The nanobody covered a patch of strands and loops on a DUF3024 domain-containing protein from Vibrio brasiliensis, a surface mixing acidic, polar and hydrophobic side chains. All structures and binding effects described here were computed, not measured.

Target sequence: MGLVSLLQRQVESRAQSICKMRNQNTPAELGKAGYEVTDDGVVFIKQHFLLDSSHCDYMDYIAKVSWNHQDNRWQLSIPHQTLYEEWVPYPFLPYSTDLTAIIREVDKDPKEMFWND

Starting nanobody: QVKLQESGGGLVQPGESLTLSCAVSVRSFRKYALGWYRQAPGKQREMVASIIFFGDTNYLDSVKGRFTVSRDNTKNTVKLQMNSLKPEDTAIYYCNALRYTIGGTLDYWGQGTQVTVSS

Structure prediction before any mutation:
Amino acid sequence: MGLVSLLQRQVESRAQSICKMRNQNTPAELGKAGYEVTDDGVVFIKQHFLLDSSHCDYMDYIAKVSWNHQDNRWQLSIPHQTLYEEWVPYPFLPYSTDLTAIIREVDKDPKEMFWND
Amino acid sequence: QVKLQESGGGLVQPGESLTLSCAVSVRSFRKYALGWYRQAPGKQREMVASIIFFGDTNYLDSVKGRFTVSRDNTKNTVKLQMNSLKPEDTAIYYCNALRYTIGGTLDYWGQGTQVTVSS
């Protein structure tokens, strides 16, 4: 298993843990945390449901965590507010070599920019 | 229920100032692009000013330098400071909140507040 595959497995494992813990601790009417796997990381999403069913009403992009091969560090991004499906660096911790720091920022959401529960 | 409520409109003389305010009752206010639009009788609604969370703004050319949009992300309000008002600024002014979702948008509007600049 190469270094890139190990990094990918690590970020996927951390994303799974965050989503599981949030879904256990957050009422379902506030939405369900999830993530999608990408070639170089994960994208966190939030699913919103109709009040009377388990059918998804809409979904949001929350945050993108990606490994930058040129700089050998993790990048944390948020959705662009005026360009659909574009990403910009998260201004309070845009990069780190420490995946735990990135994941903690997403999990704790200290600036209330990700989950907005 | 989402609610956008404008205030601060009125009747003024040319050269005077007004401040419009909009209270926006949404969850995740920080994720919305906020804006002010206006519509004069017989005309199409036009964007006047917009502002995103990080403070980037955009303005209609005819109001640039006279109008200033701002937002308070803790009080969930957006304001439009209108200086050097002209008769052509007479319109109903609407507050707007827009946010992209996966595959769509959430797009909310206030009921509007009248601004009249006497000729």

Numbering is sequential along each chain, without an antibody scheme. Changed residues belong to the nanobody, and their contact partners to the target. Each mutant was compared with the parent sequence, the best design up to that point.

## Mutant 1

Ile52→Phe and Phe53→Leu in CDR2 accompanied Thr101→Lys in CDR3. Ile52 had touched Gln81, Phe53 Gln81 and Met113, and Thr101 Tyr58. Predicted affinity decreased sharply. No reliable complex emerged, and the three changes could not be separated.

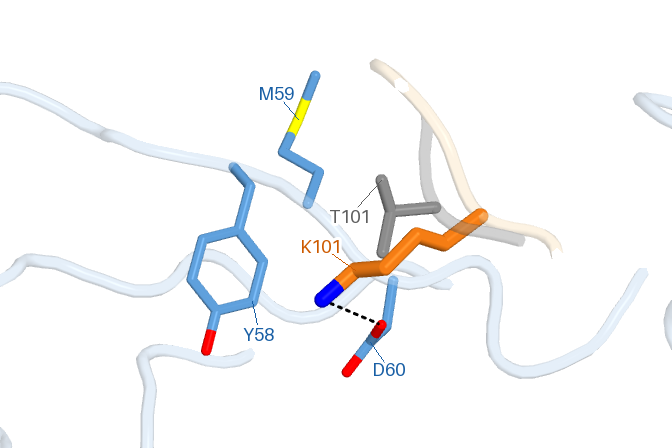
Thr101→Lys near Tyr58, Met59 and Asp60, with the old side chain gray, the new one orange and target residues blue. Dashes in these pictures mark polar contacts in a single prediction; only those that persist from model to model count as bonds in the text.

## Mutant 2

Ser28→Glu replaced a CDR1 residue resting against Asn116. The change was predicted to be tolerated, but was not retained. Glutamate kept that contact and formed a salt bridge with Lys46, a gain perhaps offset by repulsion from nearby Asp60.

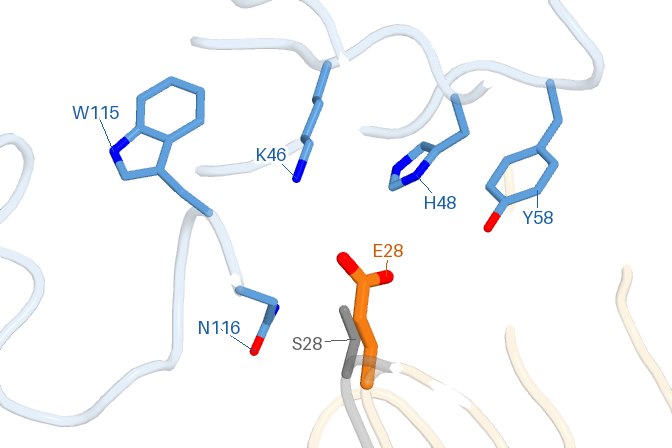
Ser28→Glu with Lys46, Tyr58 and Asn116.

## Mutant 3

Arg30→Trp altered a CDR1 residue that lay against Met113 and hydrogen-bonded to Gln81 and the Lys111 backbone. Predicted affinity was essentially unchanged, and the parent sequence stayed. Tryptophan lost the Lys111 bond but reached Ile78 and bonded to the Met113 backbone. These gains may have balanced the losses, which included contacts at nanobody Ser28 and Lys31.

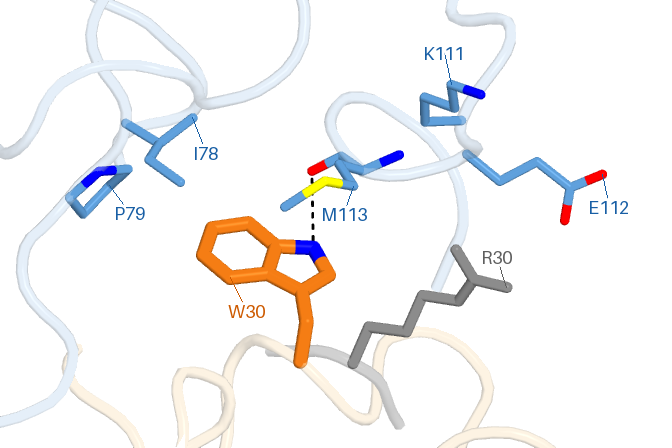
Arg30→Trp with Ile78, Lys111 and Met113.

## Mutant 4

Tyr100→Gly, Gly103→Asp and Gly104→Glu were combined in CDR3. Tyr100 had contacted Gln81, Thr82 and Tyr84, the Gly103 backbone bonded to Tyr84, and Gly104 grazed it. By the model, this mutant was far less likely to bind. Its placement was uncertain; losing the ring or adding negative charge near an acidic strand could have been responsible.

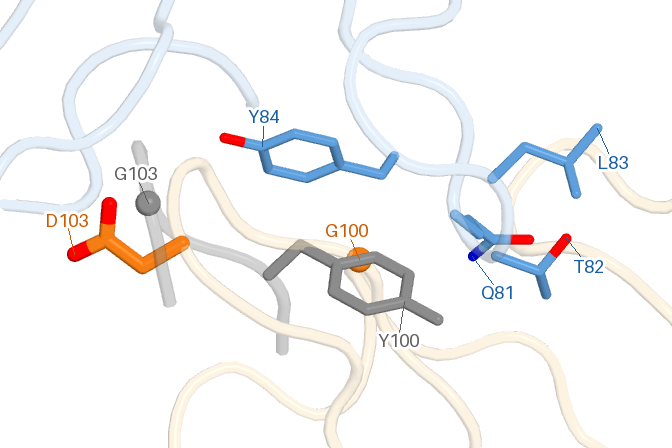
Tyr100→Gly and Gly103→Asp with Gln81, Thr82 and Tyr84.

## Mutant 5

Ile52→Arg, Phe54→Tyr and Gly103→Leu affected the Gln81 contact, a CDR2 ring set against Ile78, Pro91 and Met113, and the Tyr84 bond, respectively. The combination was predicted to be severely damaging. No dependable binding mode remained. Each change added bulk, so crowding was a possible cause.

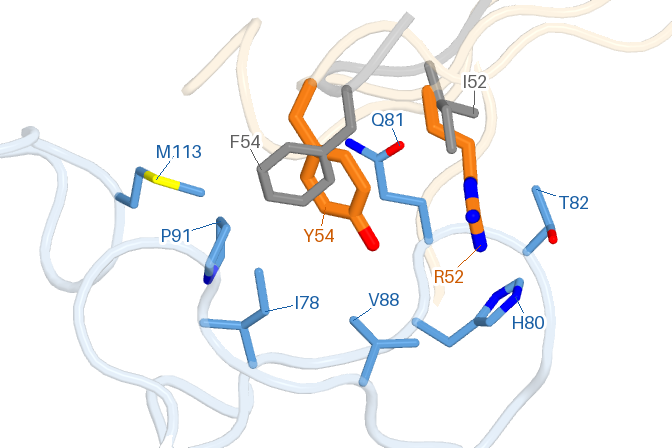
Phe54→Tyr and Ile52→Arg with Ile78, Gln81, Pro91 and Met113.

## Mutant 6

Ile52→Thr and Phe53→Thr shortened the residues facing Gln81 and Met113, while Gly103→Asn added a side chain beside Tyr84. A large decrease in predicted affinity followed. The model could not settle on a complex, possibly because hydrophobic surface or glycine's flexibility was lost.

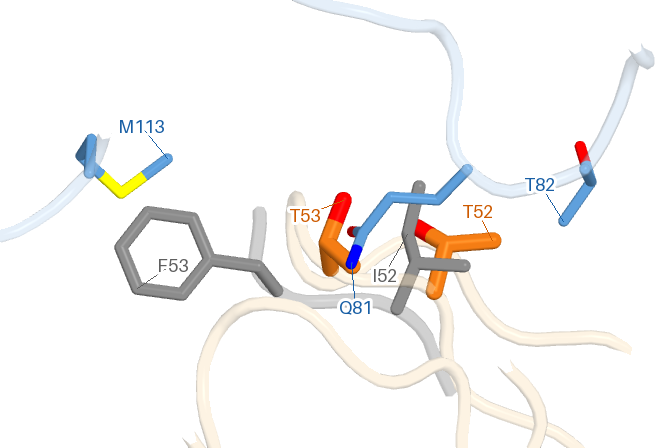
Phe53→Thr and Ile52→Thr, overlaid on the parent's pose, with Gln81, Thr82 and Met113.

## Mutant 7

Thr101→Lys was tested alone, at the contact with Tyr58. It was predicted to be highly damaging. With no credible complex left, this change would have sufficed to explain mutant 1. A long, charged side chain apparently fitted poorly here, despite the nearby acidic Asp60.

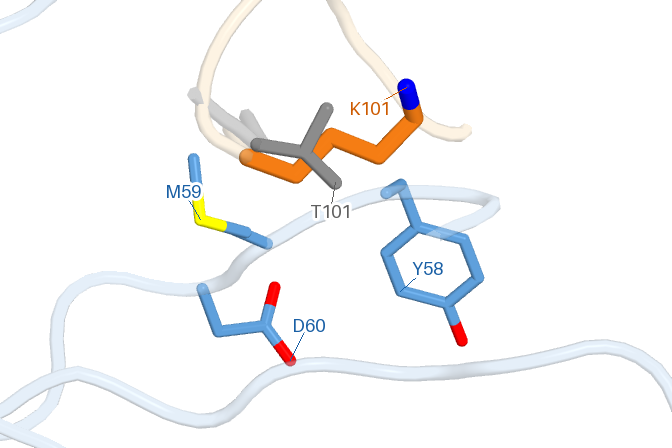
Thr101→Lys with Tyr58, Met59 and Asp60.

## Mutant 8

Arg27→Asn and Lys31→Ile in CDR1 joined Ile52→Thr. Arg27 had brushed Glu29 and Leu30, Lys31 bonded to Gln81 and the Phe114 backbone, and Ile52 touched Gln81. Predicted affinity increased, and this mutant became the parent sequence.

Asn27 hydrogen-bonded to the Asp117 backbone. Ile31 kept the backbone bond to Gln81 and nestled against Met113 and Asn116, while Thr52 still touched Gln81. Nanobody Phe53 and Phe54 also reached Phe92 and Val88, respectively. Better hydrophobic packing may have helped, though no single change could be credited.

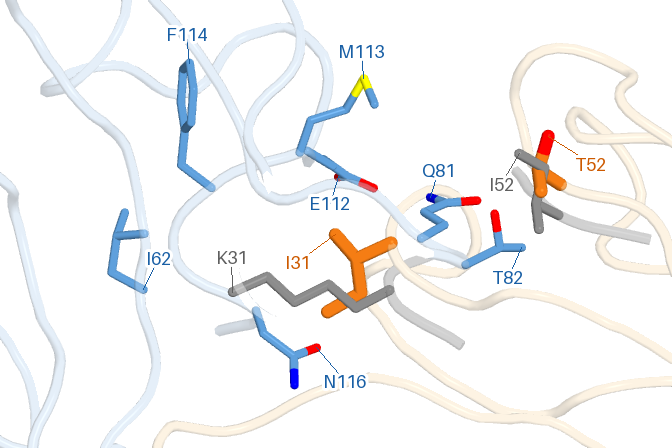
Lys31→Ile and Ile52→Thr with Gln81, Met113, Phe114 and Asn116.

## Mutant 9

Ile31→Gln put an amide at the contact with Gln81, Met113 and Asn116. The model rated binding much less likely. It found no trustworthy arrangement. Isoleucine and the earlier lysine both offer more hydrocarbon than glutamine, which may matter in this spot.

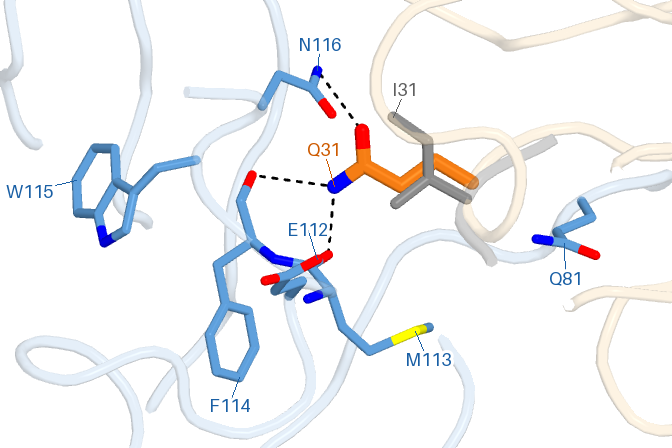
Ile31→Gln with Gln81, Met113 and Asn116.

## Mutant 10

Ala33→Leu enlarged a CDR1 residue that scarcely reached Gln81. The change was predicted to be advantageous and entered the parent sequence. Leucine made contact with Thr82, probably filling space that alanine had left empty.

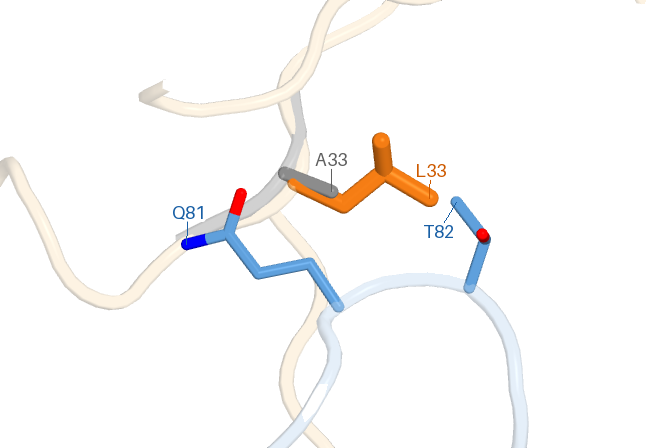
Ala33→Leu with Gln81 and Thr82.

## Mutant 11

Phe53→Ile was paired with Gly104→Lys. Phe53 had lain against Phe92 and Met113, with a backbone bond to Gln81; Gly104 only skimmed Tyr84. Predicted affinity decreased, and neither change was kept.

Lys104 formed a salt bridge with Asp57 and leaned on Tyr58, but Ile53 contacted only Gln81. CDR3 also exchanged bonds to Thr82 and Tyr84 for one to Tyr61. The lost aromatic packing plausibly outweighed the gains.

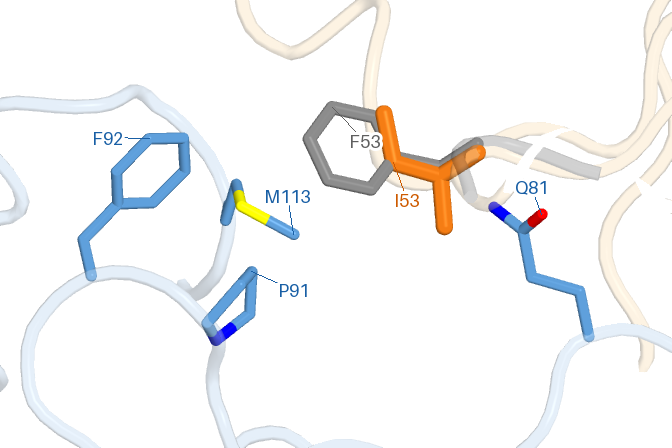
Phe53→Ile with Gln81, Phe92 and Met113.

## Mutant 12

Tyr100→Met removed a ring that touched Gln81, Thr82 and Tyr84 and bonded to the Thr82 backbone. Predicted affinity fell steeply. The complex could not be modelled reliably, suggesting that a flexible side chain was a poor substitute for tyrosine's flat ring and hydroxyl.

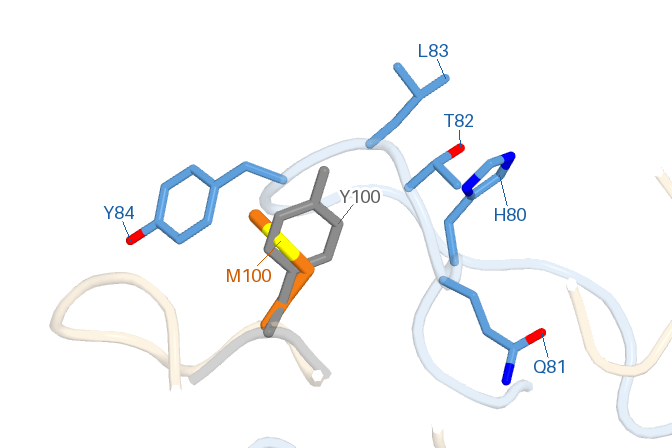
Tyr100→Met with Gln81, Thr82 and Tyr84.

## Mutant 13

Ile31→Lys, Leu98→Arg and Gly104→Lys each added positive charge. Ile31 had contacted Gln81, Met113 and Asn116, Leu98 in CDR3 had no consistent partner, and Gly104 grazed Tyr84. Together they were predicted to be very damaging. No convincing complex formed. Both lysines had appeared in well-defined complexes, which cast suspicion on Arg98, though surrendering Ile31 may also have contributed.

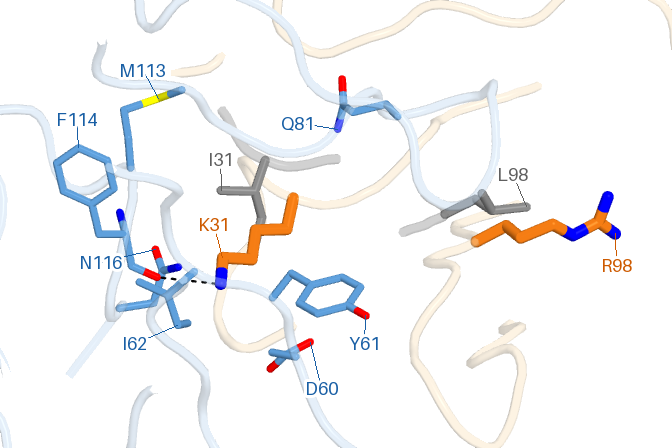
Ile31→Lys and Leu98→Arg with Asp60, Gln81, Met113 and Asn116.

## Mutant 14

Ile102→Met and Gly104→Lys were combined in CDR3. Ile102 had lain along Met59, Asp60 and Tyr61, its backbone bonded to that of Met59, while Gly104 sat at the edge of Tyr84. This mutant was more likely to bind, by the model, and became the parent sequence.

Met102 kept only the Met59 interactions, and Lys104 again engaged Asp57 and Tyr58. Nanobody Arg99 gained a bond to the Tyr61 backbone as the loop lost contacts with Tyr84. Charge pairing with the acidic strand probably helped, although neither change was tested alone.

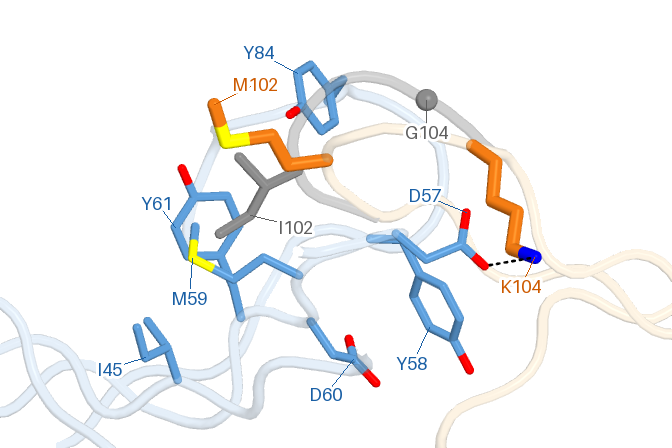
Ile102→Met and Gly104→Lys with Asp57, Tyr58, Met59 and Tyr84.

## Mutant 15

Tyr32→His in CDR1 accompanied Arg99→Ser in CDR3. Tyr32 had bonded to Asn116, and Arg99 to the Tyr61 backbone, besides forming a salt bridge with Asp60. Predicted affinity dropped substantially. The binding mode became uncertain. Serine could not replace the salt bridge, but histidine may have shared the blame.

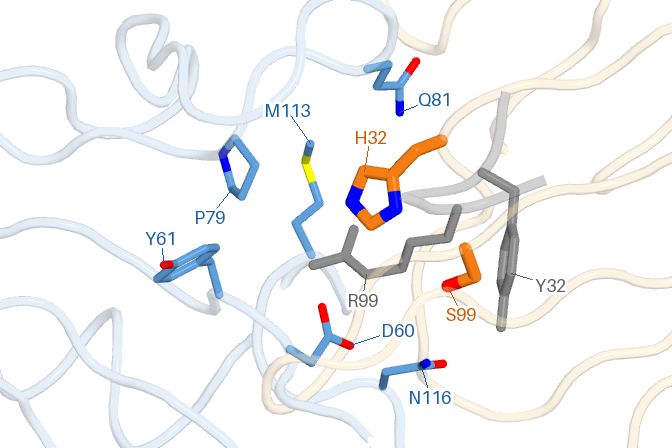
Tyr32→His and Arg99→Ser, overlaid on the parent's pose, with Asp60, Tyr61 and Asn116.

## Mutant 16

Arg30→Ser shortened the residue contacting Gln81, Lys111 and Met113. The model judged this strongly damaging. Serine kept the Gln81 and Met113 contacts but lost the bond to the Lys111 backbone. Because tryptophan had been tolerated without that bond, the position seemed to need a large side chain with a far-reaching hydrogen-bond donor.

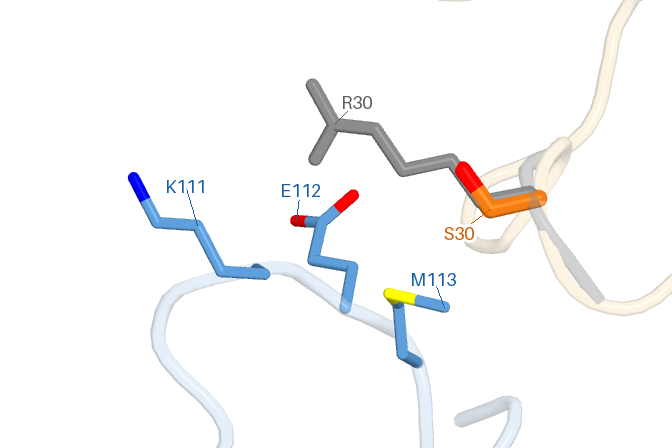
Arg30→Ser with Lys111, Glu112 and Met113.

## What the predictions favored

Mutant 14 was the best design, with a confidently modelled interface and much higher predicted affinity than the starting nanobody. It carried Arg27→Asn, Lys31→Ile, Ala33→Leu, Ile52→Thr, Ile102→Met and Gly104→Lys.

Final nanobody: QVKLQESGGGLVQPGESLTLSCAVSVNSFRIYLLGWYRQAPGKQREMVASITFFGDTNYLDSVKGRFTVSRDNTKNTVKLQMNSLKPEDTAIYYCNALRYTMGKTLDYWGQGTQVTVSS

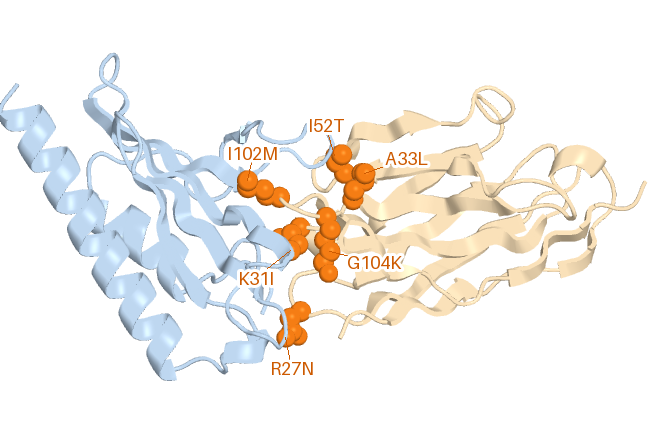
The final complex, with the target pale blue, the nanobody pale orange and side chains differing from the start as orange spheres.

Around the target's Gln81, Thr82 and Met113, the predictions favored close packing: a large residue at nanobody position 30, isoleucine at 31, leucine at 33 and tyrosine at 100. Phenylalanines at 53 and 54 covered the adjoining hydrophobic patch of Ile78, Val88, Pro91 and Phe92, while the backbone at 30, 31 and 53 bonded to Gln81.

Along the target's acidic strand, the favored design placed Arg99 at Asp60 and Lys104 at Asp57, with compact Thr101 against Tyr58 and the backbone of residue 102 paired with Met59. Positive charge appeared useful only where it fitted.

The clearest changes to avoid, by the model, were serine at 30, glutamine at 31, methionine at 100 and lysine at 101. Replacing Phe53, Arg99 or Gly103 was also disfavored, though only ever in combination with other changes.